Interviewer: How does an antibody grip a surface where charged side chains, which water solvates well, lie among exposed backbone and nonpolar patches? The target is a putative T6SS immunity periplasmic lipoprotein from Franconibacter helveticus.

Its sequence is: MKKYFLPFFVLLLAGCPSGDRINLSTADVKLTDGKLCVYVKEKLLLASENILRISIWSYEEQKNIYEKTHTDSSPVLKANRCLPDLDDVNFSHGYSYSVTISTPLHSYVTPEFQAVNTAHGFALSKREN

The starting Fv is: VH: QVQLQQSGAELVRPGTSVKISCKASGYNFAMYFMGWVKQRPGHGLEWIGDIYPGNGQTNYNEKFKGKATLTADTSSSTAYMQLSSLTSEDSAVYFCATEYISLWYWGQGTTLTVSS VL: DIQMTQSSSSFSVSLGDRTTITCKASEDIDNFLAWFQQKPGNAPRLLISGDNNRATGVPSRFSGSGSGKDYTLSITSLQTEDVATYYCQQDYSTIITFGGGTKLEIK

A model of the two together, with the target as the first chain:
Amino acid sequence: MKKYFLPFFVLLLAGCPSGDRINLSTADVKLTDGKLCVYVKEKLLLASENILRISIWSYEEQKNIYEKTHTDSSPVLKANRCLPDLDDVNFSHGYSYSVTISTPLHSYVTPEFQAVNTAHGFALSKREN
Amino acid sequence: QVQLQQSGAELVRPGTSVKISCKASGYNFAMYFMGWVKQRPGHGLEWIGDIYPGNGQTNYNEKFKGKATLTADTSSSTAYMQLSSLTSEDSAVYFCATEYISLWYWGQGTTLTVSS
Amino acid sequence: DIQMTQSSSSFSVSLGDRTTITCKASEDIDNFLAWFQQKPGNAPRLLISGDNNRATGVPSRFSGSGSGKDYTLSITSLQTEDVATYYCQQDYSTIITFGGGTKLEIK
Repeated sequence: MKKYFLPFFVLLLAGCPSGDRINLSTADVKLTDGKLCVYVKEKLLLASENILRISIWSYEEQKNIYEKTHTDSSPVLKANRCLPDLDDVNFSHGYSYSVTISTPLHSYVTPEFQAVNTAHGFALSKREN
Repeated sequence: QVQLQQSGAELVRPGTSVKISCKASGYNFAMYFMGWVKQRPGHGLEWIGDIYPGNGQTNYNEKFKGKATLTADTSSSTAYMQLSSLTSEDSAVYFCATEYISLWYWGQGTTLTVSS
Repeated sequence: DIQMTQSSSSFSVSLGDRTTITCKASEDIDNFLAWFQQKPGNAPRLLISGDNNRATGVPSRFSGSGSGKDYTLSITSLQTEDVATYYCQQDYSTIITFGGGTKLEIK
């Protein structure tokens, strides 16, 4: 019985992500009211889970410039909603970053984005070589 | 630069299958969904579905379930759409498209003609 | 599915005039909206996404506005190269949908 059902169980898992990336998905960035908004599109949200950790990696500094770990009352990661409390982060002009959202079962990583100060305020762009 | 290069035009008979490719370059292919869009003359743009190449997860527009099958090969950075049981209704231009850092990028389109 | 409705299928507009193209969503899409321009024989080209973010190389005469269900693309000082079909798109839901398109012509 148990060995006979393994192929069927594997087929159910095959409807899910591949094994080497089953716990990883993509977050994205945008500006909302002139501020960084990190969010996960509905199609990319793998499960309804609490946020454990938010970190921002600087490619130029080769370290996290921001890290917040939730130990008590953790917010739920909701589709299409900006993460709370990123207003305190200081981005350097022309530097590139990536944001990681960690949940108990999954990770969500933004593309590399460049922070730029323009005549019209703070902006995000794709890094030009 | 982000580039999406699609396979060439196809002329096929009704009842057959066709597989259209979309080769991506200039970004991490595994990390961003690849969508497919149908455009018939006079019918605008229809989203067929998408695939997240990193985990193989797919979303299909209900209208195209059973018609389209989406796959991806991360080693070659290429997405595929197979269309089965072709009819004249499937004659269209098909585009692949992705969103990378809030910008949309489109392939050049692949014209499919289903003719008896 | 979220239905996207563009109220006009075509406009004829004089050079140099201002025009607007509207798009209505069947549900609140929270500015998860994009505007595309398409000329015959070409793929769609992104003009504007989200909170009026113009794509690289798009002239400042193009702008977007709106919230909730109601969105507008504005073109000021119309040019000959603006003759095209314009589509709105939502990607708020898992299944992306487009408006029916608005063809812009010169009088």

Designer: It must replace that water with complementary partners. Initially, VH Glu99 and VL Asp91 pair with target Lys41, VH Asp50 pairs with target Lys43, and VH Phe33 lies against both lysines. All structures and outcomes here are computed predictions about the interface, not measurements. Numbering is sequential along each chain, and residues without VH or VL are the target's.

Interviewer: Is VH L103E better, worse or the same for binding?

Designer: Better, in the prediction. The leucine in CDR-H3 has no steady partner, whereas glutamate forms a salt bridge with Lys126, which probably explains the gain. This becomes the baseline, the design that further mutations build on.

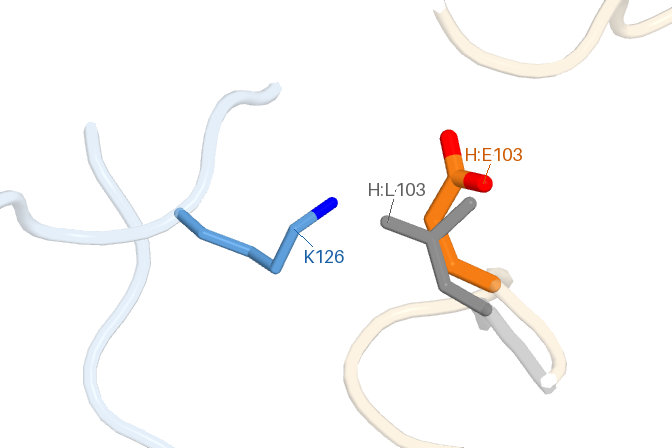
VH L103E beside target Lys126, with the old side chain gray, the new one orange and target residues blue. Dashes in these pictures mark polar contacts in a single prediction; the text follows the consensus of the predictions, so the two can differ.

Interviewer: Is the target bound less tightly after VL D91E?

Designer: No, about equally tightly, as modelled. The longer CDR-L3 acid keeps the Lys41 salt bridge and adds packing there, but VL Thr94 loses a hydrogen bond to Glu42, perhaps cancelling any benefit. Aspartate stays.

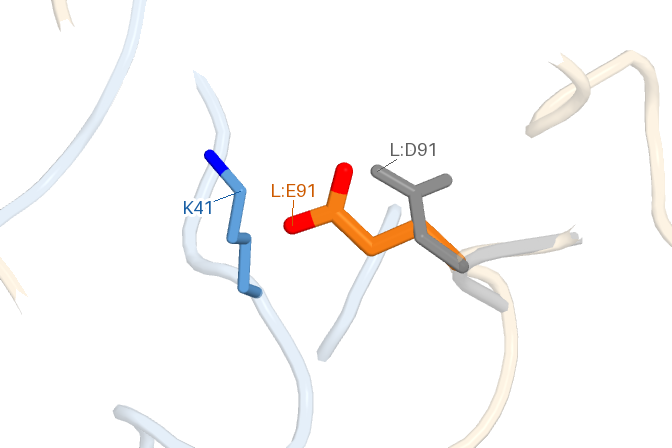
VL D91E beside target Lys41.

Interviewer: If the baseline acquires VH G54I, which way does binding move?

Designer: Sharply downward, the prediction says. The CDR-H2 glycine only grazes Arg21. Isoleucine rests against Arg21 and Leu24, but VH Tyr32 loses its packing on Thr26, and VL Thr94 its hydrogen bonding to Glu42. The bulk may disturb how the antibody sits, so glycine stays.

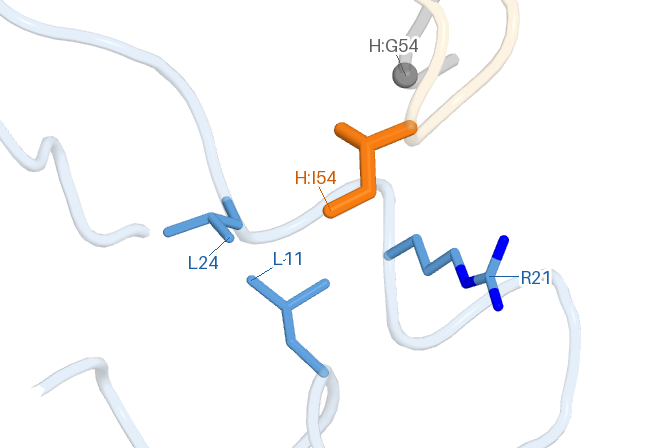
VH G54I with target Leu11, Arg21 and Leu24.

Interviewer: Is VH G54I + VH S102A + VL I96T a downgrade?

Designer: Yes, a predicted downgrade, and it is dropped. Isoleucine again meets Arg21 and Leu24 while contacts with Thr26 and Glu42 suffer. Alanine lacks the serine hydroxyl that bonds to the Val29 backbone. Meanwhile, Lys43 gains a hydrogen bond from VL Thr96 and a salt bridge from VL Asp91, which may soften the loss.

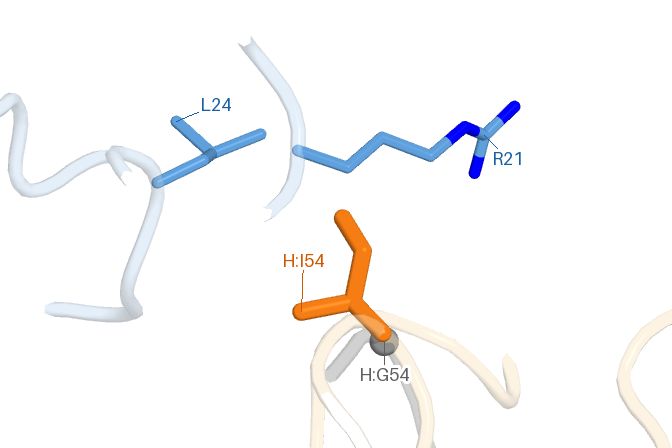
VH G54I with target Arg21 and Leu24.

Interviewer: How does VH G54W + VH E99K + VL N53Y alter the interaction?

Designer: It is predicted to be greatly diminished, so the baseline holds. No reliable bound arrangement emerges, leaving the new contacts unknown. Plausibly, lysine repels Lys41 where glutamate attracts it, tryptophan crowds the glycine's site, and tyrosine sacrifices the asparagine's hydrogen bond to the Leu31 backbone. The blame cannot be apportioned.

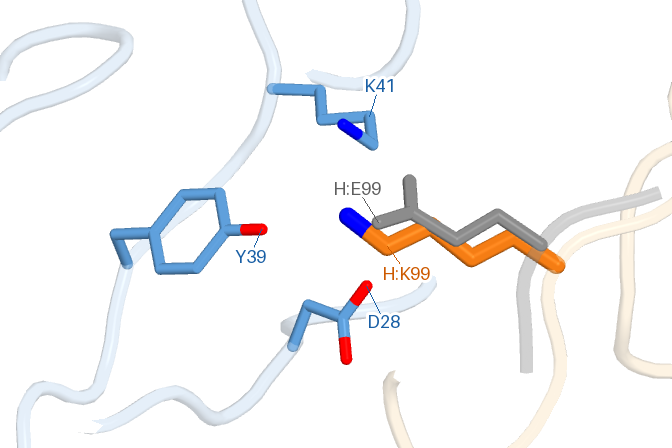
VH E99K, laid onto the earlier design's pose, with target Asp28, Tyr39 and Lys41.

Interviewer: Would VH Q57K + VL T94V + VL I96D make the binder better?

Designer: Probably yes, by the prediction, and all three join the baseline. VL Asp96 turns isoleucine's glancing contact with Lys43 into a salt bridge. VL Val94 gives up hydrogen bonding to Glu42, but nestles against Glu42 and Lys43 and bonds to the latter through its backbone. VH position 57 stays peripheral. Elsewhere, VH Ile101 gains packing with Val29 and Phe113 and a backbone hydrogen bond to Asp28, while VH Ser102 releases Val29. The new charge pair is an appealing explanation, though it is not isolated.

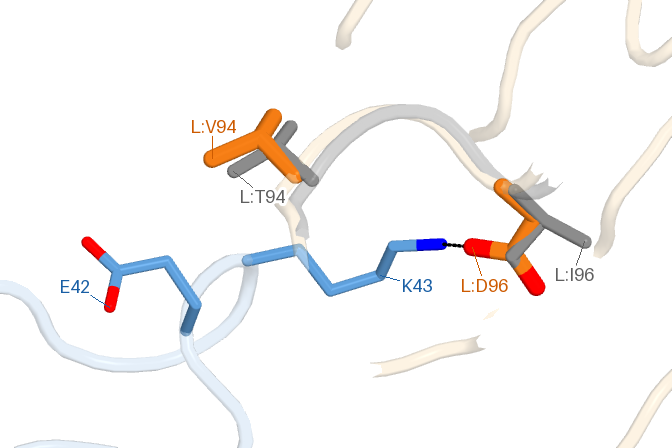
VL T94V + VL I96D with target Glu42 and Lys43.

Interviewer: Is VH Y32H better, worse or the same?

Designer: Better, as computed, and it is carried forward. The smaller CDR-H1 ring keeps Pro111 but leaves Thr26. VH Ser102 and VL Asn53 regain hydrogen bonds to the backbone of Val29 and Leu31, while VH Ile101 loses its bond to Asp28. Histidine may let the neighbouring loops settle more comfortably.

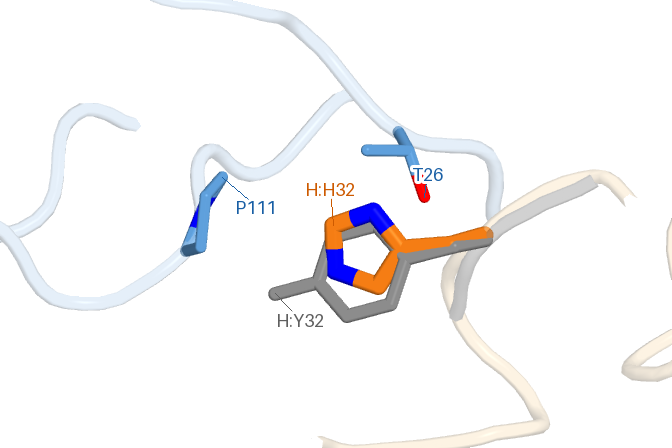
VH Y32H with target Thr26 and Pro111.

Interviewer: Is the target held less tightly after VH S102I + VH E103D + VL Y92R?

Designer: No, predicted binding is about equal, and the baseline stands. VH Asp103 bridges to Lys126, which the glutamate by now only brushes. VH Ile102 trades the Val29 hydrogen bond for packing against Lys30. VL Arg92 keeps the backbone bond to Asn80 without tyrosine's packing, and VL Asn53 loses its Leu31 bond. Gains and losses seem to balance.

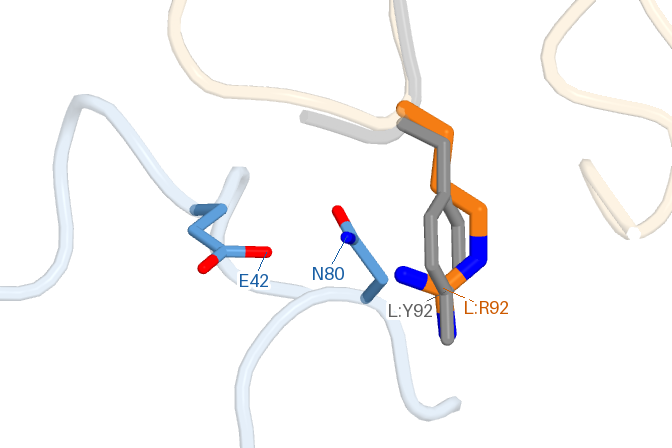
VL Y92R with target Glu42 and Asn80.

Interviewer: Where would binding move with VH D50T + VH E99D + VL F32D?

Designer: Far downward, in the model, so none is kept. Threonine forfeits the Lys43 salt bridge. VH Asp99 still pairs with Lys41 but sits near the like-charged Asp28. VL Asp32 gains a bridge to Lys30 at the cost of aromatic packing against Tyr39 and Asn80. VH Ile101 also leaves Phe113. The new charge pair apparently cannot repay all that.

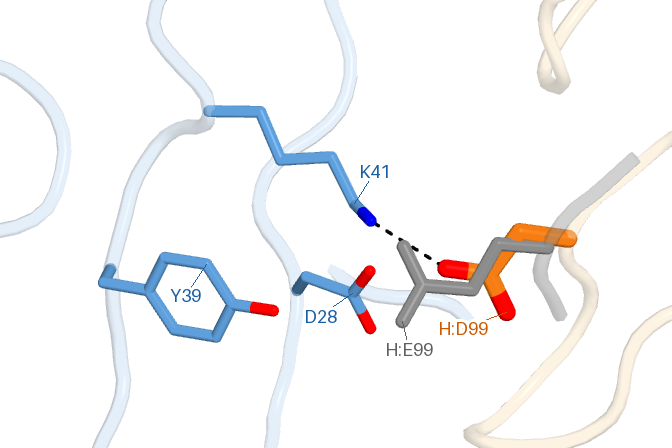
VH E99D with target Asp28, Tyr39 and Lys41.

Interviewer: Should VL D51A count as a downgrade?

Designer: No, it is predicted to be a lateral move, and is not adopted. The CDR-L2 aspartate bonds to the Asp33 backbone while lying near that residue's negative charge. Alanine removes attraction and repulsion together, which may even out.

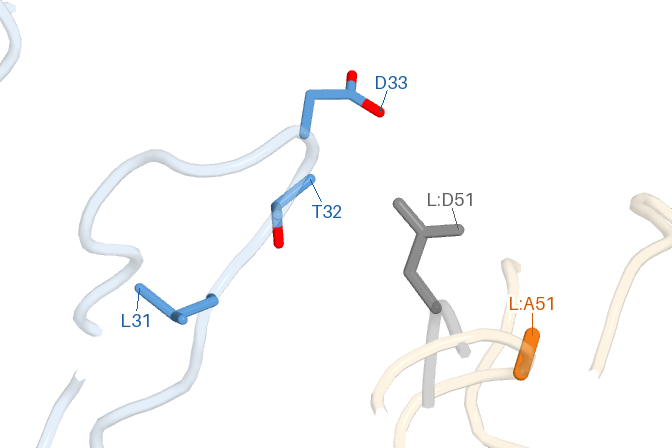
VL D51A with target Leu31, Thr32 and Asp33.

Interviewer: What does VH Y100D + VL D30L + VL N53L do to the interaction?

Designer: It leaves the modelled strength essentially unaltered, and the baseline remains. VH Asp100 exchanges Pro111 packing for a Lys126 salt bridge, and both leucines merely skim the target. Hydrogen bonds to the Val29 and Leu31 backbone disappear, perhaps offset by VL Asp51 engaging Lys30 and Thr32.

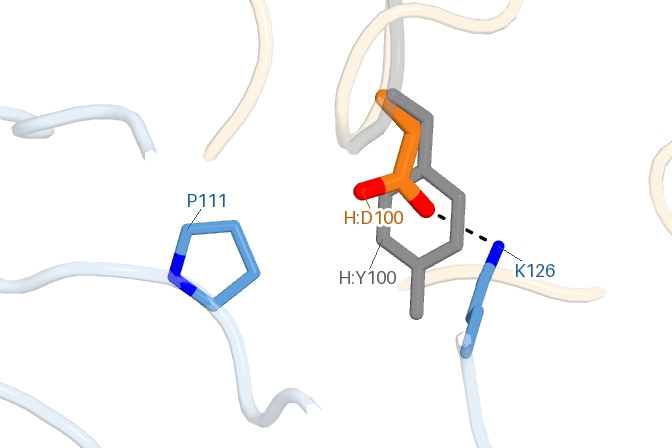
VH Y100D with target Pro111 and Lys126.

Interviewer: Would VH D50T + VH N59F + VL S93K improve the binder?

Designer: Probably not; it looks far worse in the prediction and is set aside. VH Phe59 leans on Lys43 and VL Lys93 pairs with Glu42, but Lys43 loses its salt bridge from VH Asp50 and its backbone bond from VL Val94. Both designs containing VH D50T fall steeply, which suggests that acid matters, though neither isolates it.

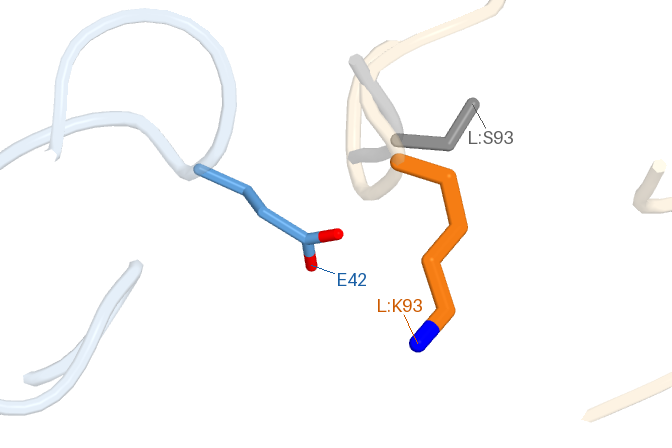
VL S93K beside target Glu42.

Interviewer: Is VH K57E better, worse or the same?

Designer: About the same, as predicted, so lysine stays. It scarcely reaches Lys43 and Leu46, and glutamate makes no lasting contact. Indifference to charge reversal suggests this CDR-H2 position contributes little.

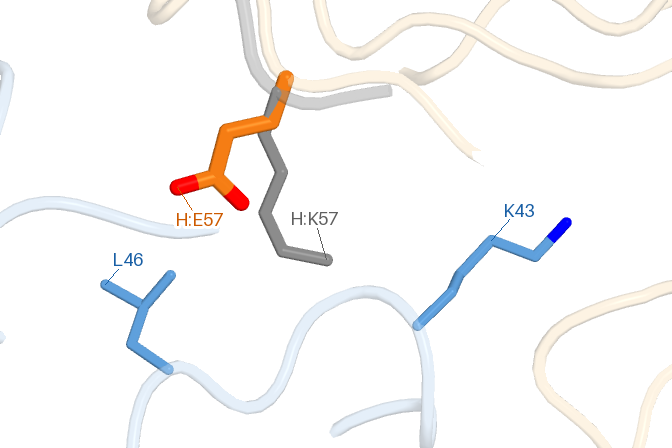
VH K57E with target Lys43 and Leu46.

Interviewer: Is the target bound less tightly after VH H32Y + VH E103T + VL D96I?

Designer: Yes, much less tightly, by computation, and the baseline is retained. VL Ile96 touches Lys43 but cannot form a salt bridge, VH Tyr32 meets Thr26 instead of Pro111, and VH Thr103 only grazes Glu128. The antibody shifts, and VH Phe33, VH Asp50 and VH Tyr52 each lose some packing. Undoing earlier gains together probably unseats it.

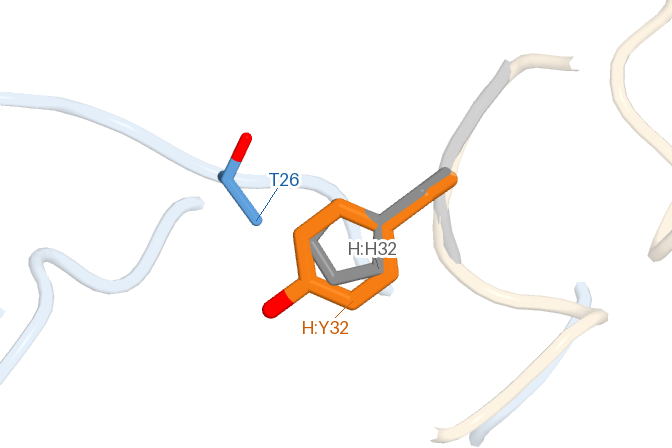
VH H32Y with target Thr26, the old binder laid onto the new pose.

Interviewer: Which way would VH I101R + VL D51V + VL V94N move binding?

Designer: A steep drop is expected, with no dependable pose to show new contacts. In the baseline, VH Ile101 lies against Pro111, Phe113 and Lys126, a patch that probably suits arginine poorly. Losing valine's fit against Glu42 and Lys43 may also hurt. VL position 51 tolerates alanine near Asp33, although valine could behave differently.

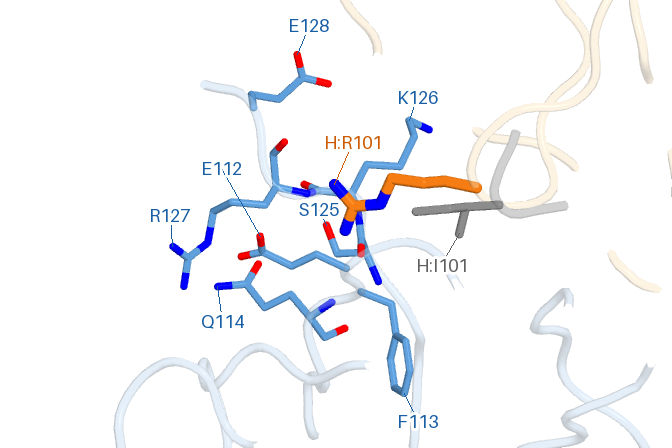
VH I101R, laid onto the earlier design's pose, with target residues including Glu112, Phe113 and Lys126.

Interviewer: Which design comes out best?

Designer: The one carrying VH Y32H + VH Q57K + VH L103E + VL T94V + VL I96D. It is predicted to bind far better than the start, with a confidently modelled interface.

Its sequence is: VH: QVQLQQSGAELVRPGTSVKISCKASGYNFAMHFMGWVKQRPGHGLEWIGDIYPGNGKTNYNEKFKGKATLTADTSSSTAYMQLSSLTSEDSAVYFCATEYISEWYWGQGTTLTVSS VL: DIQMTQSSSSFSVSLGDRTTITCKASEDIDNFLAWFQQKPGNAPRLLISGDNNRATGVPSRFSGSGSGKDYTLSITSLQTEDVATYYCQQDYSVIDTFGGGTKLEIK

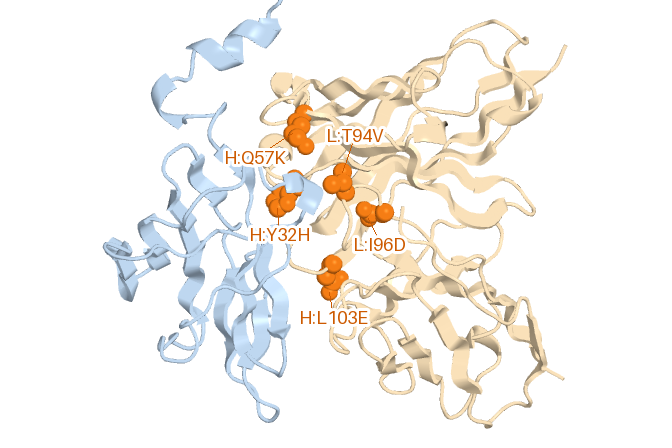
The final complex, with the target pale blue, the binder pale orange and side chains that differ from the start as orange spheres.

Interviewer: What does this target want from a binder?

Designer: The predictions favor acids around its lysines: VH Glu99 and VL Asp91 at Lys41, and VH Asp50 and VL Asp96 at Lys43. An acid at VH position 103 also seems useful, though its bridge to Lys126 comes and goes. The favored interface keeps aromatic packing from VH Phe33, VH Tyr52 and VL Phe32, nonpolar contacts from VH Ile101 and VL Val94, and VH His32 against Pro111. The predictions argue against bulk at VH Gly54 and, less directly, against removing the central acids or putting positive charge at VH Ile101. They favor added contacts when the core around Lys41 and Lys43 stays seated.